Engineer: The target is a Sushi domain-containing protein from Dreissena polymorpha, possibly just one domain of it.

Target sequence: MCKYQLHYDLNEFLESLHFLPDCQNPPVLQNGFHNATPTTYNSTVMYSCNPGFTMFGENSITCLDTGNWSQMLVNCTIKGEIPEFVQ

Starting minibinder, 69 residues: SDADLSEEEIKATILELMAETRVKMAELEGVRQSAERAGKPVDERKARRILKQIAKKANRIRRLAALLQ

The two are predicted to dock like this:
């Protein structure tokens, strides 16, 4: 299969799917980052913490059919610290 | 795992998923046409189920395409 032909066919195909809900930019995680991923319906974003931080909570969110991301329940806390809501 | 696939396997999988997705898009259009012919509202539950199948395949195509970059 010619690389050139697959590239054009794929781009045209993905454009035909523009009707799918799109949640757009994922929420920013303080002291962390997320993977590069599609933002359309049923996509999953995975979060990671910067070096020196410990992750608490759910490390992923999903684009819902409403065009909204599921709730972000992750935070990154400096290593050795107790999360704020452990009280 | 998709990370274990060769470049040629990735390309073949993308082409297969595209074909499967086109079949699902035609099925979705069939749901709309059935409602129109019957003079009824679209079966939203069925349409949403097909839409989710399309989205799942499309997202996998996007992930596989990213591996070729």
């Amino acid at each position: 299969m010619c690389k050139y032909q697959l590239h054009y066919d794929l781009n045209e195909f993905l454009e035909s799917l523009h009707f799918l809900p799109d949640c757009q930019n994922p929420p920013v995680l303080q002291n962390g980052f997320h993977n590069a991923t599609p933002t359309t319906y049923n996509s999953t974003v995975m979060y990671s913490c910067n070096p020196g931080f410990t992750m608490f909570g759910e490390n992923s969110i999903t684009c819902l059919d409403t065009g909204n991301w599921s709730q972000m329940l992750v935070n990154c806390t400096i290593k050795g610290e107790i999360p704020e809501f452990v009280q | 795992s998709d990370a274990d696939l060769s470049e040629e396997e990735i390309k073949a999988t993308i082409l297969e998923l595209m074909a499967e997705t086109r079949v699902k898009m035609a099925e979705l259009e069939g749901v709309r046409q059935s409602a129109e012919r019957a003079g009824k509202p679209v079966d939203e539950r069925k349409a949403r189920r097909i839409l989710k199948q399309i989205a799942k395949k499309a997202n996998r195509i996007r992930r596989l395409a990213a591996l070729l970059q």

What does the site look like?

Analyst: The target offers a hydrophobic helical face, with Leu6, Leu10, Phe13 and Leu17, followed by Phe19 and Leu20 in a loop. A more polar patch runs from Thr40 to Ser43. The binder's first helix lies against the helical face, and its second reaches the loop and polar patch. All structures and outcomes here are computed predictions, untested by experiment.

Engineer: In the first round, is M18Y/N59S likely to reinforce the interaction?

Analyst: No, it is predicted to be greatly undermined. Binder Met18 originally rests on target Asp9, Leu10 and Phe13, while binder Asn59 hydrogen-bonds to target Thr40, Ser43 and the Tyr41 backbone. The variant cannot be placed reliably, so its contacts are unknown. The start remains the working design.

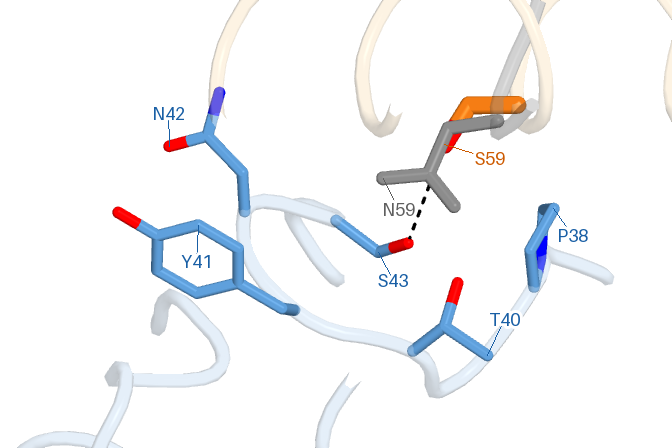
N59S near target Thr40, Tyr41 and Ser43, with the old side chain gray, the new one orange and target residues blue. In every panel, a dashed line is a polar contact in that particular model; the text counts only contacts that most of the models share.

Engineer: Tighter or looser binding after L15I/M18L/R22S?

Analyst: Far looser, by prediction. These first-helix positions normally cover target Leu6, Asp9, Leu10 and Phe13. Reshaping them together may spoil the fit, but no dependable structure emerges to show how.

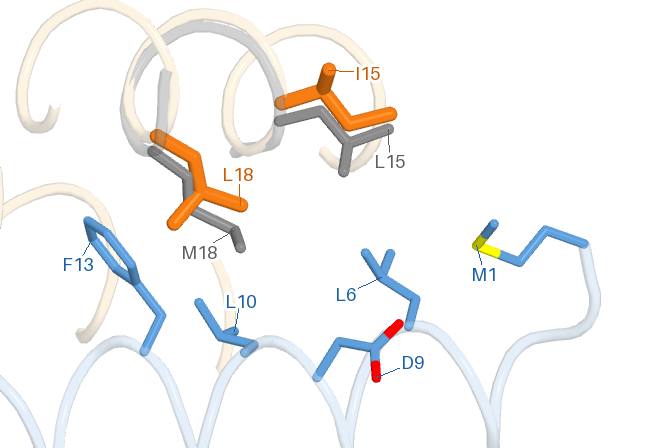
M18L and L15I beside target Leu6, Leu10 and Phe13.

Engineer: Could R22K/M25F/N59S cost the binder some grip?

Analyst: Yes, the modelled grip loosens sharply, again without a trustworthy arrangement. Binder Arg22 and Met25 ordinarily meet target Phe13 and Leu17. N59S recurs from the first round, which casts suspicion on it without isolating it.

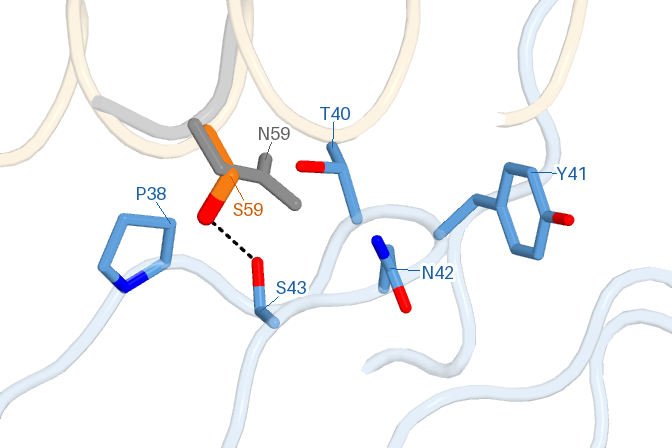
N59S with target Thr40, Tyr41, Asn42 and Ser43.

Engineer: Is L51R/Q69Y likely to strengthen the interaction?

Analyst: Yes, it is predicted to, and this becomes the working design. On the second helix, Arg51 keeps leucine's contacts with target Phe19 and Leu20, presumably through its hydrocarbon stem. The binder's terminal Tyr69 lies against target His7, whereas glutamine had no lasting partner. Binder Leu28 also gains target Phe19, while binder Ala55 loses target Leu20. Neither substitution can take sole credit.

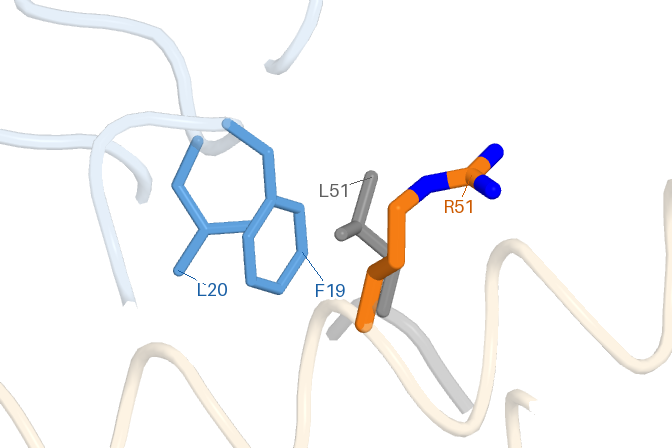
L51R beside target Phe19 and Leu20.

Engineer: Tighter or looser with R22F/R63Y?

Analyst: Looser, the predictions say. Binder Phe22 sits on target Phe13 as arginine did, but Tyr63, on the second helix, gives up arginine's contact with target Pro38. That loss may contribute, and pairing aromatic rings does not rescue the variant.

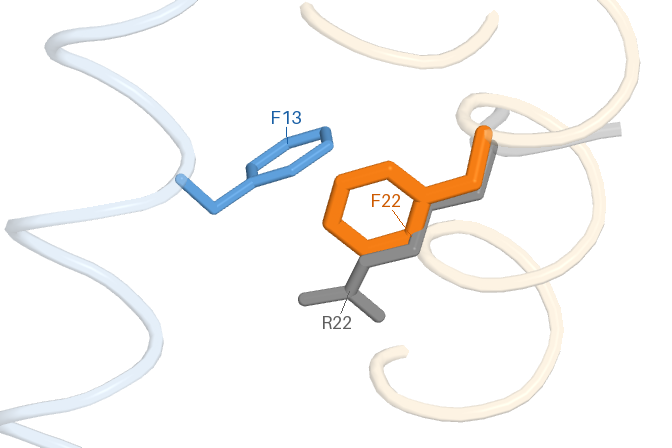
R22F next to target Phe13.

Engineer: Could K52S weaken the binder's hold?

Analyst: Yes, the computed hold weakens. Binder Lys52 lies along target Tyr41 and Asn42. Serine still touches Tyr41 and adds hydrogen bonds to Asn42, yet fares worse. Perhaps lysine's longer chain covers the surface better, while the new bonds merely replace bonds to water.

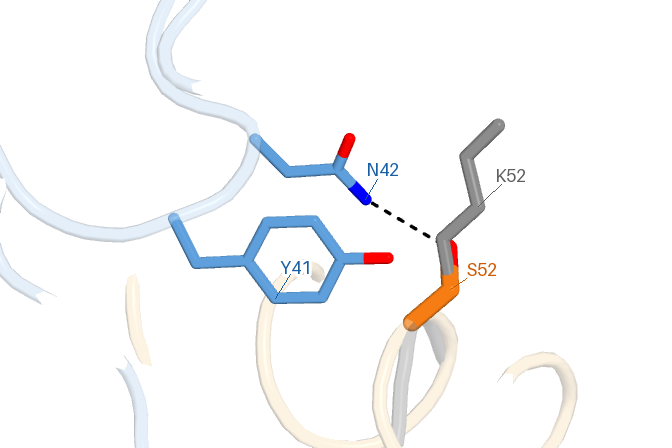
K52S alongside target Tyr41 and Asn42.

Engineer: Is R48M/K52R/I61V likely to reinforce the interaction?

Analyst: No, it is expected to stay about the same, so these substitutions are dropped. Binder Met48 replaces a salt bridge to target Asp65 with simple packing, Arg52 keeps target Tyr41 but not Asn42, and Val61 still meets target Phe13. Contacts also shift elsewhere, with binder Tyr69 leaving target His7. The salt bridge seems dispensable in this combination.

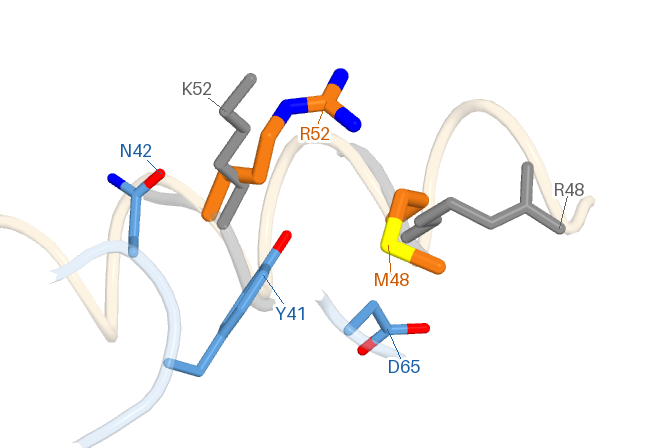
K52R and R48M with target Tyr41, Asn42 and Asp65.

Engineer: Tighter or looser after L28V/I54V/Y69G?

Analyst: Looser, as modelled. Binder positions 28 and 54 both lose target Phe19, with Val54 only grazing target Leu17 and Leu20. Gly69 has no side chain to offer target His7. Each substitution shrinks a residue, so lost coverage is a plausible cause.

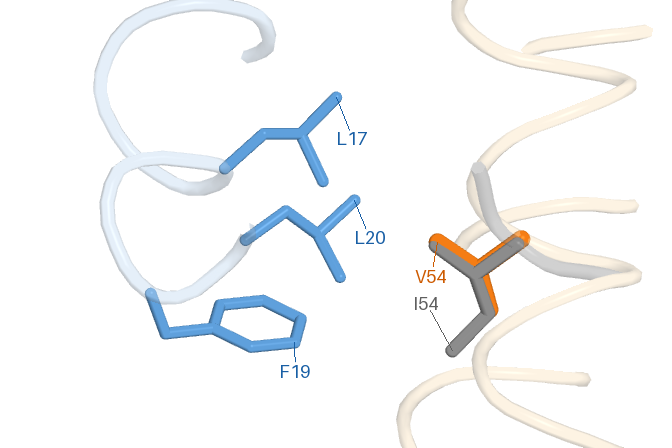
I54V near target Leu17, Phe19 and Leu20.

Engineer: Could I10M/K56T/R63K cost some grip?

Analyst: No, the predicted grip tightens, and all three join the working design. Binder Thr56 hydrogen-bonds to target Asn42, which lysine only brushed. Binder Lys63 preserves the contact with target Pro38, and binder position 10 has no stable partner either way. The new bond is a tempting explanation, though it is not isolated.

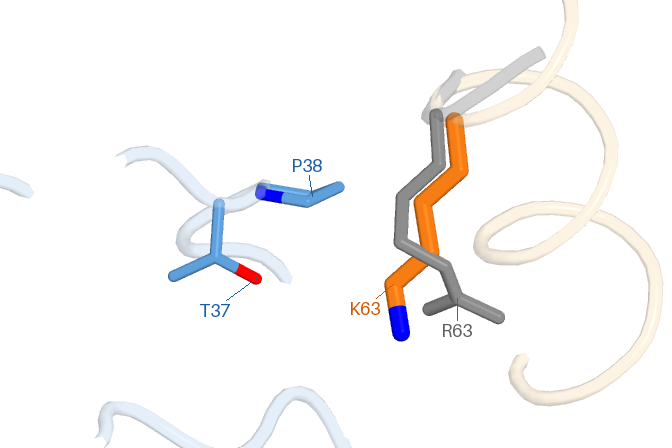
R63K beside target Thr37 and Pro38.

Engineer: Is K11M likely to reinforce the interaction?

Analyst: Yes, reinforcement is predicted, and it is carried forward. On the first helix, Met11 keeps target Leu6 and adds target Lys3. Binder Glu7 now forms a salt bridge with that lysine, binder Leu68 makes a backbone hydrogen bond to it, and binder Leu15 reaches target Met1. Removing a positive charge probably lets Lys3 settle closer.

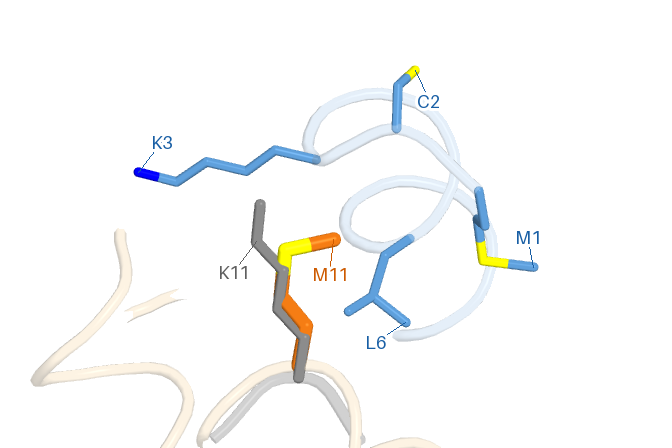
K11M among target Met1, Lys3 and Leu6.

Engineer: Tighter or looser following I14V/K63S?

Analyst: Looser is the prediction. Binder Val14 retains target Leu6, but Ser63 hardly reaches target Pro38. Packing gained elsewhere does not compensate. As with R63Y, fading proline contact may matter, though both come with another substitution.

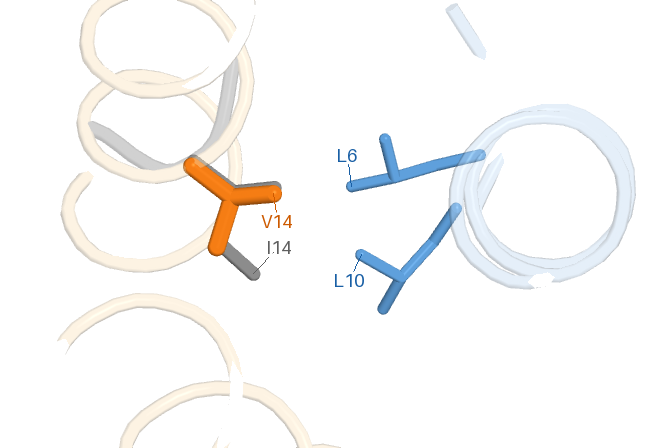
I14V near target Leu6 and Leu10.

Engineer: Could E7Y/R51G/L68M loosen the grip?

Analyst: Yes, the computed grip loosens greatly. Binder Tyr7 touches target Lys3 without a salt bridge, and Met68 loses the backbone bond to it. Binder Gly51 leaves target Phe19 and scarcely meets Leu20, and glycine may also destabilize the helix. Binder Met11 and Leu28 lose target Lys3 and Phe19, respectively.

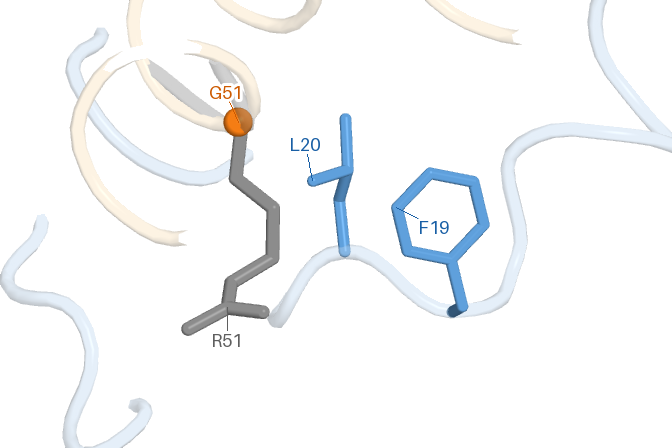
R51G beside target Phe19 and Leu20.

Engineer: Is M25K likely to strengthen the interaction?

Analyst: No, it is predicted to be left much as is, so methionine stays. On the first helix, Lys25 preserves packing against target Leu17 and adds a hydrogen bond to target Ser16. The cost of stripping water from its charged tip may cancel the gain.

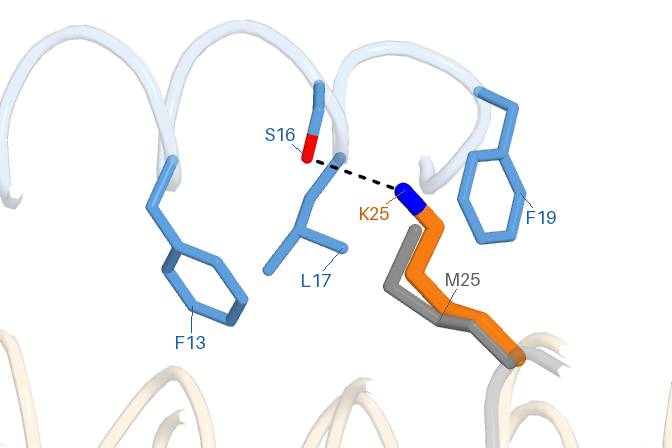
M25K with target Ser16 and Leu17.

Engineer: Tighter or looser after R51N/R62L?

Analyst: Much looser, in the predictions. Binder Asn51 only skims target Phe19, Leu20 and Tyr41. Binder Leu62 keeps target Leu14 and Pro38 but loses target Thr40, hydrogen bond included. Both arginines seem to supply reach that the shorter replacements lack.

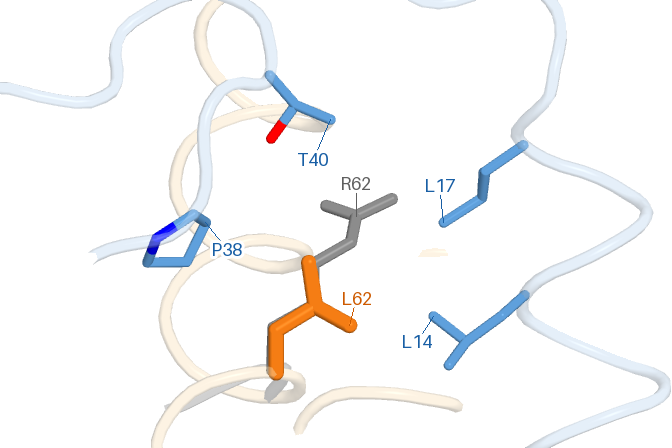
R62L among target Leu14, Pro38 and Thr40.

Engineer: Could E7D/N59T cost the binder some hold?

Analyst: Yes, the expected hold slackens. Binder Asp7 maintains the salt bridge with target Lys3. Binder Thr59 bonds to target Ser43 but loses Thr40 and the Tyr41 backbone. Asparagine's amide, with separate donor and acceptor groups, probably spans this patch better than a hydroxyl.

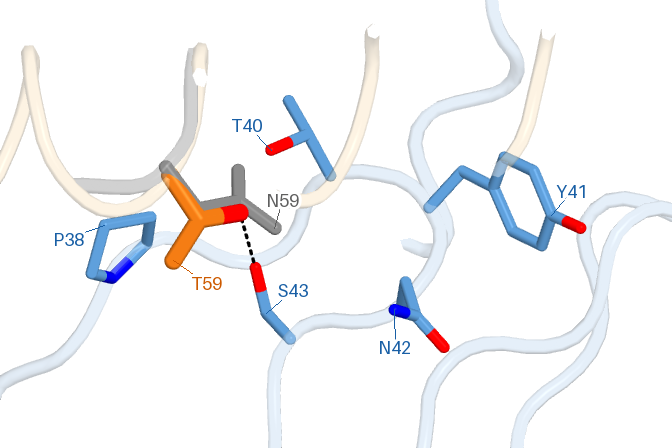
N59T near target Thr40, Tyr41 and Ser43.

Engineer: Is R51Y/I61W likely to reinforce the interaction?

Analyst: No, it is predicted to be severely undermined. Beforehand, binder Arg51 covers target Phe19 and Leu20, and binder Ile61 lightly touches target Leu10, Phe13 and Leu14. Bulky rings might crowd the interface, but there is no reliable placement to confirm that.

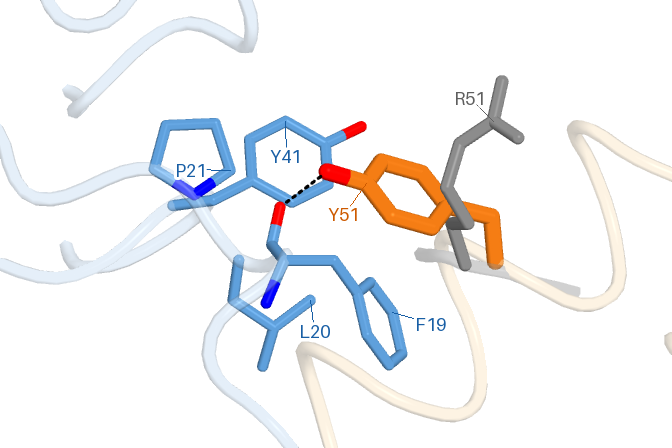
R51Y with target Phe19, Leu20 and Tyr41.

Engineer: Tighter or looser with M11R/A55S?

Analyst: Far looser, as computed. Binder Arg11 still meets target Lys3 and Leu6, and Ser55 still meets target Tyr41. However, binder Glu7 and Leu68 both let go of Lys3. Renewed charge repulsion would fit the K11M result, although the polar serine may contribute.

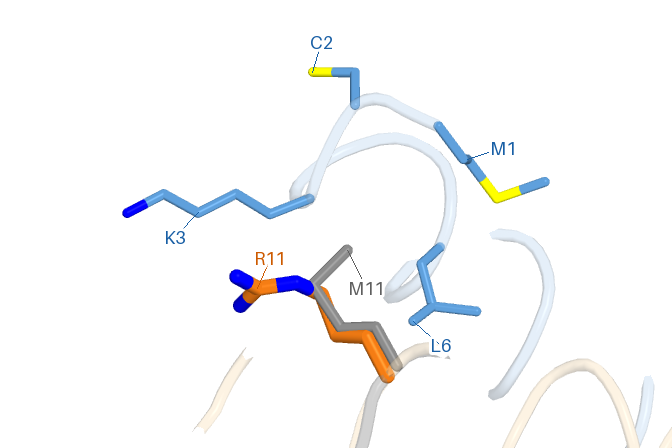
M11R among target Met1, Lys3 and Leu6.

Engineer: Which design comes out best overall?

Analyst: The one carrying I10M/K11M/L51R/K56T/R63K/Q69Y. It is predicted to bind far better than the start, with a confidently modelled interface.

Final sequence: SDADLSEEEMMATILELMAETRVKMAELEGVRQSAERAGKPVDERKARRIRKQIATKANRIRKLAALLY

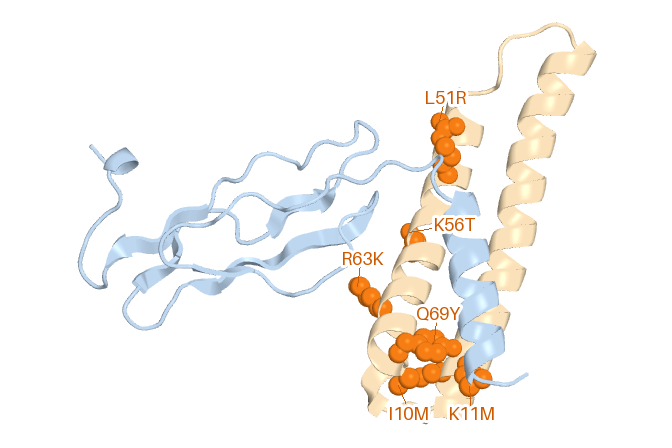
The final complex, with the target pale blue, the binder pale orange and side chains that differ from the start as orange spheres.

Engineer: So what does this target want from a binder?

Analyst: Along the binder's first helix, the predictions favor an uncharged, flexible hydrophobic residue at position 11, the only gain traced to a single substitution, with an acid at 7 to pair with target Lys3. Binder Ile14, Leu15, Met18, Thr21, Arg22, Met25 and Leu28 cover the target's hydrophobic surface from Leu6 to Phe19, and position 25 also tolerates lysine.

On the second helix, they favor long, flexible side chains at 51, 52 and 63, against target Phe19, Tyr41 and Pro38 respectively. Binder Thr56, Asn59 and Arg62 supply hydrogen bonds to the polar patch, while binder Leu68 and Tyr69 together engage target Lys3 and His7.

They disfavor positive charge at binder position 11 and serine at 52. Less certainly, because the substitutions come in groups, they argue against replacing Asn59, shortening Arg51 or Arg62, and putting large rings at 51 and 61 together. An added hydrogen bond is not by itself a reason to expect tighter binding.